User: How does this 65-residue minibinder sit on its target, N-glycosidase YbiA?

Target: MQQGNYSLDALQQAVRAGKRFKYLYFWGHRPSASGAVTSSCFSQWWPSLFVVDGVTYASAEHWMMAGKARLFGDEATLPRILNANSPAEAKKLGRQVAGFNQQIWEVHCFELVCEGNYHKFSQHPELGAFLIGTHTRVLVEASPVDRVWGIGLAQDDERAANPLRWDGTNLLGFALMAVRDRLTGACGGS

Starting design: MLEELFEKSKDMPKKEFHKFLAEEYEAFEKENGDPDKVDEYDDILYELNELWLAYQEEVEKLKKQ

Co-folded model of the target and the binder:
Amino acid sequence: MQQGNYSLDALQQAVRAGKRFKYLYFWGHRPSASGAVTSSCFSQWWPSLFVVDGVTYASAEHWMMAGKARLFGDEATLPRILNANSPAEAKKLGRQVAGFNQQIWEVHCFELVCEGNYHKFSQHPELGAFLIGTHTRVLVEASPVDRVWGIGLAQDDERAANPLRWDGTNLLGFALMAVRDRLTGACGGS
Amino acid sequence: MLEELFEKSKDMPKKEFHKFLAEEYEAFEKENGDPDKVDEYDDILYELNELWLAYQEEVEKLKKQ
Repeated sequence: MQQGNYSLDALQQAVRAGKRFKYLYFWGHRPSASGAVTSSCFSQWWPSLFVVDGVTYASAEHWMMAGKARLFGDEATLPRILNANSPAEAKKLGRQVAGFNQQIWEVHCFELVCEGNYHKFSQHPELGAFLIGTHTRVLVEASPVDRVWGIGLAQDDERAANPLRWDGTNLLGFALMAVRDRLTGACGGS
Repeated sequence: MLEELFEKSKDMPKKEFHKFLAEEYEAFEKENGDPDKVDEYDDILYELNELWLAYQEEVEKLKKQ
């Protein structure tokens, strides 16, 4: 999908037009017993050190919350986020970002998450290979609770198979698809 | 709170557990108007799911001794 096509609206229009898609559902960051890469690596909370402009991020969540602090100019909270011992603590600190404005955040958050996941998946070749290996599947965060980054439905809800019936906008799934396409184009266009 | 939720839900089959999560979230959201508390509860339910998965995996290992 192109940049304008990484959205629920674009997917729903394609489904209404009769296009059929294959889906890959993910939710949670529990590693497999064997250590093999699974779709759990799509979680913002998956442990994944990556470096951007000399700054180390422990996970995509640390990146996202650091980006929130930068967007709103909270220079006091930023280093605390970068040093957070877990994605949960980084998210908690992100709720403390001074000057937060929901409407401004909504304008920037999708591209911010795309950029962080680009660095995560490009700097971890095994994760990048897994993501590329999903090919043209629509990636779906099947969270029964998250209606922004996920679809607000668990995978075993019958509505999860029909994007016209989703309860959430699936922004993380679409961000990962954008990253997948960027990695494929980056490999081809070097 | 996480411990109480886990003890109540740990033995639920997967579909029942997912329904439990959705219902807990909806009830909390309806009762609480503070977006930050609702977002924090989302995190608790996410961690509950991780704990439930770990517990179910351990139960399956014990059945295969």

Advisor: It docks through its second and third helices. Helix 2 lies along target loop residues including Pro144, Val145, Arg147 and Asp156. Helix 3 meets the target's Trp27 to Arg30 loop and pairs acidic side chains with target Lys91 and Arg95. All structures and binding outcomes here come from computation, not experiment.

User: What does Leu21Ala do in the binder's helix 2?

Advisor: Leu21 rests against target Trp27 and Pro144. The variant ranks lower than the start. It has no reliable modelled pose, but alanine is probably too short to cover those nonpolar rings.

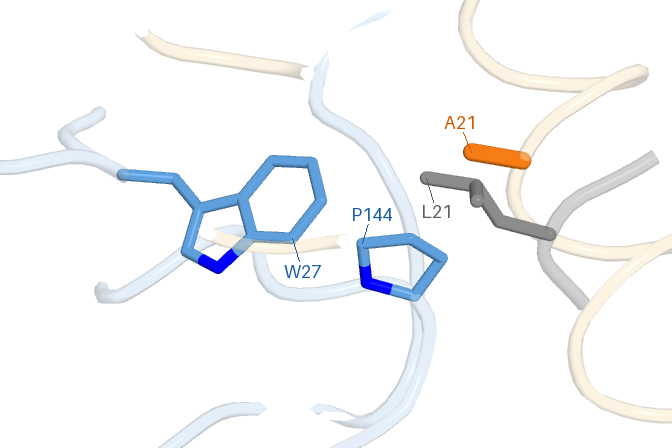
Leu21Ala beside target Trp27 and Pro144, with the old side chain gray, the new one orange and target residues blue. The close-ups each come from a single predicted structure, whose polar contacts are dashed; the text follows the consensus of the predictions, so the two can differ.

User: And Lys15Ala, on the same helix?

Advisor: Lys15 only grazes target Asp156. The predicted effect is negative. The variant's placement is uncertain, though losing a positive charge near that aspartate may matter.

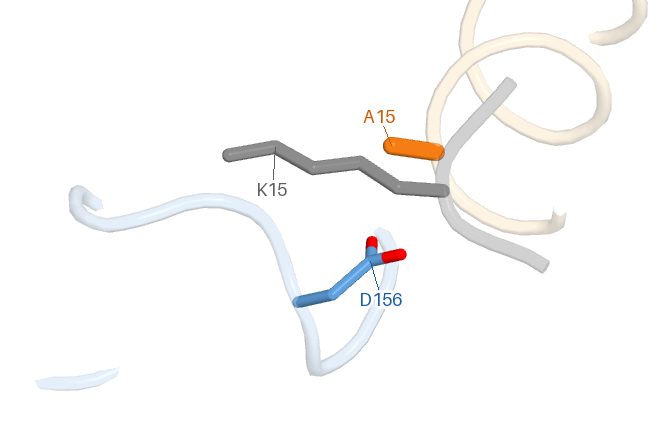
Lys15Ala near target Asp156.

User: What about Tyr46Ile in helix 3?

Advisor: Tyr46 nestles among target Trp27, Gly28, His29 and Trp45, hydrogen bonding to Ser43 and to His29's side chain and backbone. Isoleucine scores below it, with no dependable pose. A short, branched side chain presumably replaces neither the broad ring nor its hydroxyl.

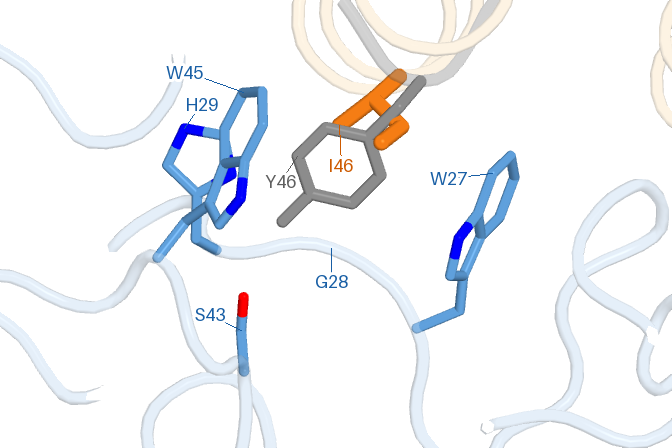
Tyr46Ile among target Trp27, Gly28, His29, Ser43 and Trp45.

User: How does Glu50Leu fare, one turn along?

Advisor: Glu50 lies against target His29 and Arg30. The swap is expected to reduce affinity. Leucine's contacts are unresolved, but a purely nonpolar group may suit this polar patch poorly.

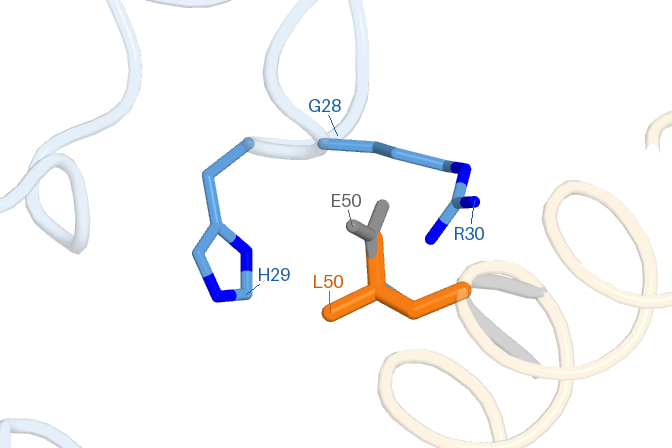
Glu50Leu overlaid on the earlier design's pose, with target Gly28, His29 and Arg30.

User: What happens with Ala54Val?

Advisor: Ala54, farther along helix 3, just brushes target Arg30. The variant ranks about level with the start, which remains the current lead. No trustworthy pose is available to explain why.

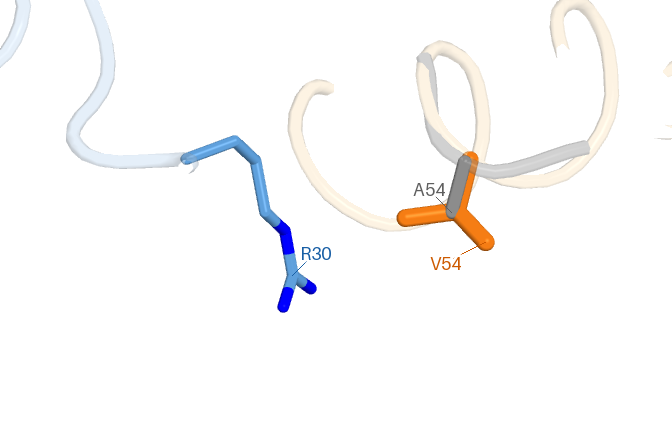
Ala54Val near target Arg30.

User: And Ala22Ile, back in helix 2?

Advisor: Ala22 makes marginal contact with target Pro144. This variant ranks lower and cannot be placed reliably. The extra bulk might crowd the target loop.

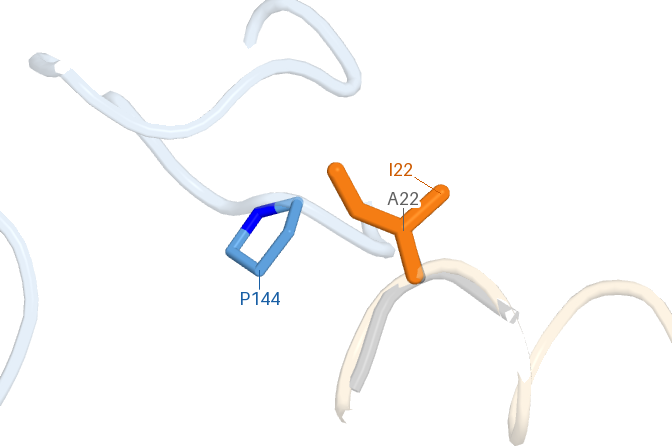
Ala22Ile superimposed on the earlier design's pose, beside target Pro144.

User: What does Leu45Asp do?

Advisor: The binder's Leu45, in helix 3, leans on target Val145. The predicted effect is negative. The new geometry is unclear, but aspartate would likely trade a hydrophobic contact for a poorly hydrated charge.

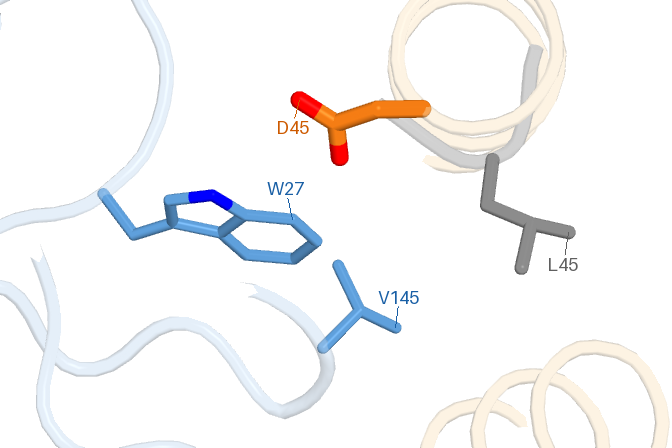
Leu45Asp overlaid on the earlier design's pose, with target Trp27 and Val145.

User: How about Leu53Glu?

Advisor: Leu53, also in helix 3, sits against target Arg30. The variant scores far above the start and becomes the current lead. Glu53 only skims Arg30, while binder Glu50 gains a hydrogen bond to target His29. Charge attraction and that neighboring bond may both help, though such light contact does not fully explain so large a gain.

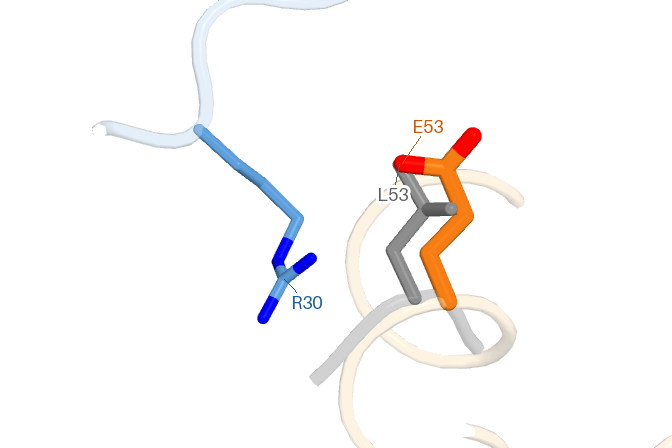
Leu53Glu beside target Arg30.

User: With Glu53 in place, what does Asp36Asn do?

Advisor: Asp36, early in helix 3, touches target Arg95. The swap is expected to enhance affinity and joins the current lead. Asn36 keeps the contact and adds a hydrogen bond to Arg95's backbone. An amide can donate a hydrogen bond where a carboxylate cannot, which plausibly outweighs the lost charge.

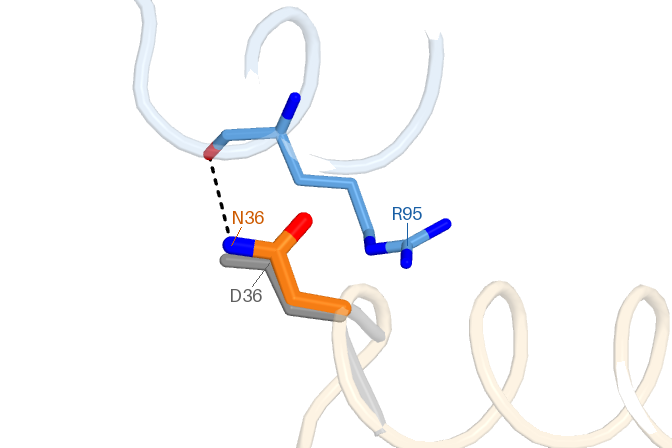
Asp36Asn beside target Arg95.

User: And Asp42Gln?

Advisor: Asp42, in helix 3, sits close to another negative charge, target Asp146. This variant ranks higher and takes over as the current lead. Gln42 fits against target Val145 and Asp146 and hydrogen bonds to Val145's backbone, while binder Leu45 regains contact with Val145. Either relief of repulsion or the added contacts could be responsible.

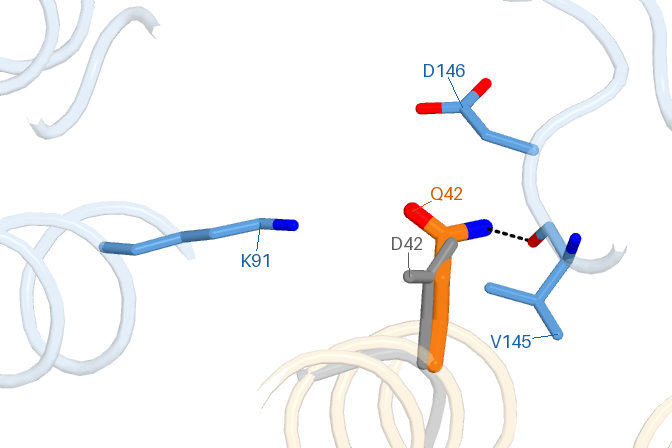
Asp42Gln with target Lys91, Val145 and Asp146.

User: What if that position changes again, with Gln42Ala?

Advisor: The swap removes the amide that bonds to target Val145 and lies against Asp146. The predicted effect is neutral, so Gln42 stays. Ala42 touches only Val145, suggesting that the earlier gain comes mostly from removing the negative charge.

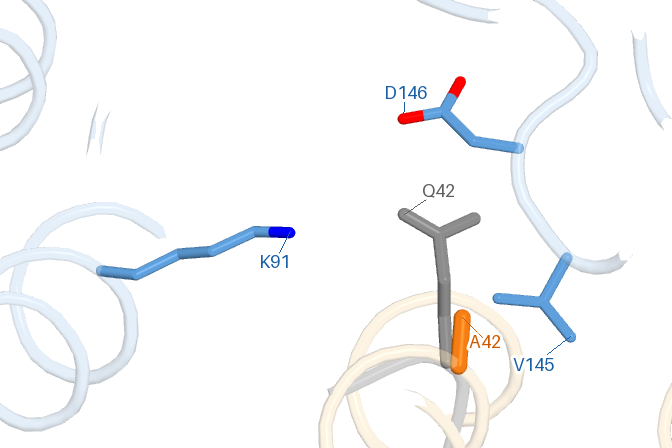
Gln42Ala with target Lys91, Val145 and Asp146.

User: How does Glu50Thr compare?

Advisor: In the current lead, Glu50 contacts target Gly28, His29 and Arg30, hydrogen bonding to His29's backbone and side chain. Threonine scores about the same and is not adopted. It retains only the Arg30 contact, so those bonds appear dispensable here. Its small, polar side chain may suit the site better than leucine, although the two swaps are made in different backgrounds.

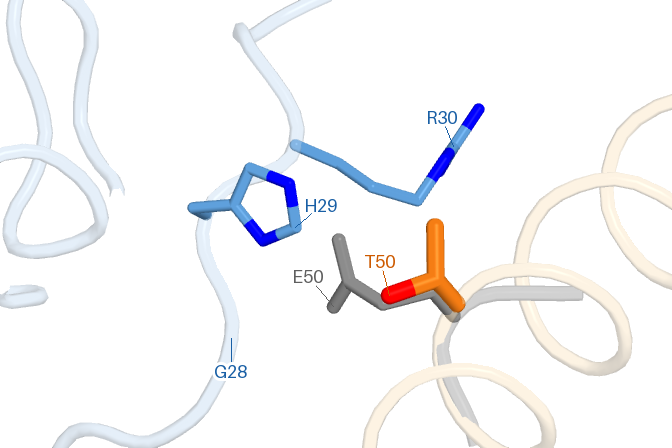
Glu50Thr beside target Gly28, His29 and Arg30.

User: What about Asp39Glu?

Advisor: Asp39, in helix 3, forms salt bridges with target Lys91 and Arg95. The ranking is essentially unchanged, and Asp39 stays. Glu39 touches both but bridges only to Arg95, and binder Glu40 loses its contact with that arginine. Keeping a negative charge here may matter more than its exact reach.

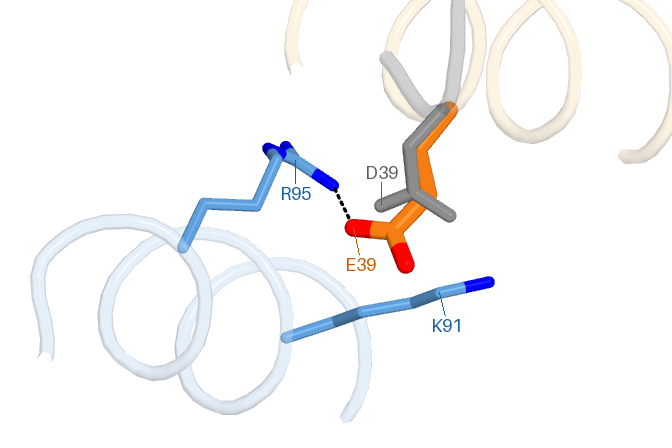
Asp39Glu with target Lys91 and Arg95.

User: And Tyr25Glu, in helix 2?

Advisor: Tyr25 lies across target Val145 and Arg147. The variant ranks alongside the current lead and is not carried forward. Glu25 still touches Val145 and forms a salt bridge with Arg147, but binder Gln42 loses its packing against target Val145 and Asp146. The gain and losses may cancel.

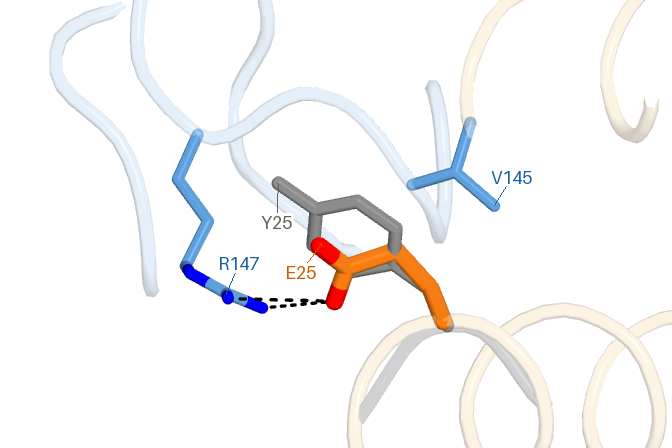
Tyr25Glu beside target Val145 and Arg147.

User: What does Ala54Val do in the current lead?

Advisor: Ala54 still scarcely reaches target Arg30. The predicted effect is again neutral, and alanine stays. Val54 does settle against Arg30, but that contact apparently adds little.

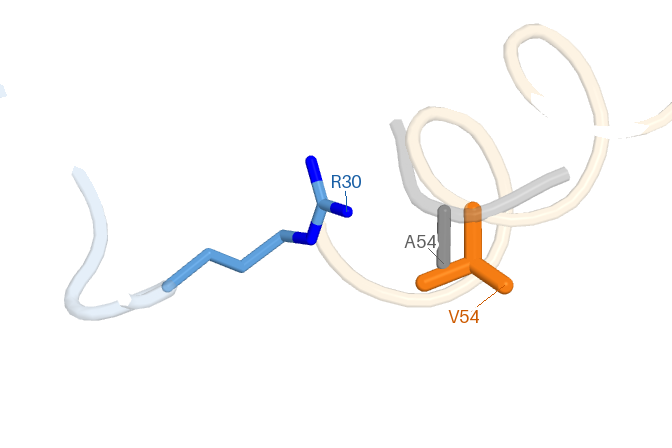
Ala54Val beside target Arg30.

User: Which design comes out best overall?

Advisor: The one combining Leu53Glu, Asp36Asn and Asp42Gln. It ranks far above the start and has a confidently predicted interface, in which Glu53 rests against target Arg30.

Its sequence: MLEELFEKSKDMPKKEFHKFLAEEYEAFEKENGDPNKVDEYQDILYELNELWEAYQEEVEKLKKQ

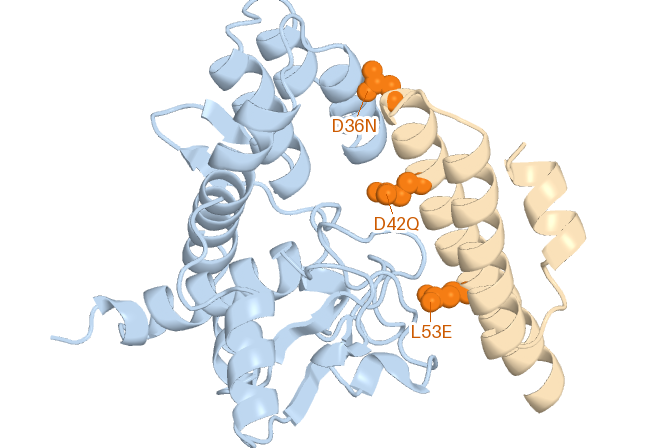
The whole final complex, with the target pale blue, the binder pale orange and the side chains from Asp36Asn, Asp42Gln and Leu53Glu as orange spheres.

User: So what does this target want from a binder?

Advisor: The predictions favor a nonpolar and aromatic center surrounded by well-matched charges. Binder Tyr46 supplies a ring and hydrogen bonds around target His29, Leu21 covers target Trp27 and Pro144, and Leu45 meets target Val145.

Around that center, they favor glutamate at binder position 53 near target Arg30, lysine at 15 near target Asp156, an amide at 36 for target Arg95's backbone, and an uncharged residue at 42 beside target Asp146. Binder Asp39 and Asp43 pair with target Lys91 and Arg95, though no variant tests removing those charges. Binder positions 25, 39 and 54 tolerate the swaps tried, and 50 accepts threonine.

The changes to avoid in the binder, on these predictions, are trimming Leu21 or Lys15 to alanine, giving up Tyr46's ring, adding bulk at 22, putting leucine at 50, and placing aspartate at 42 or 45.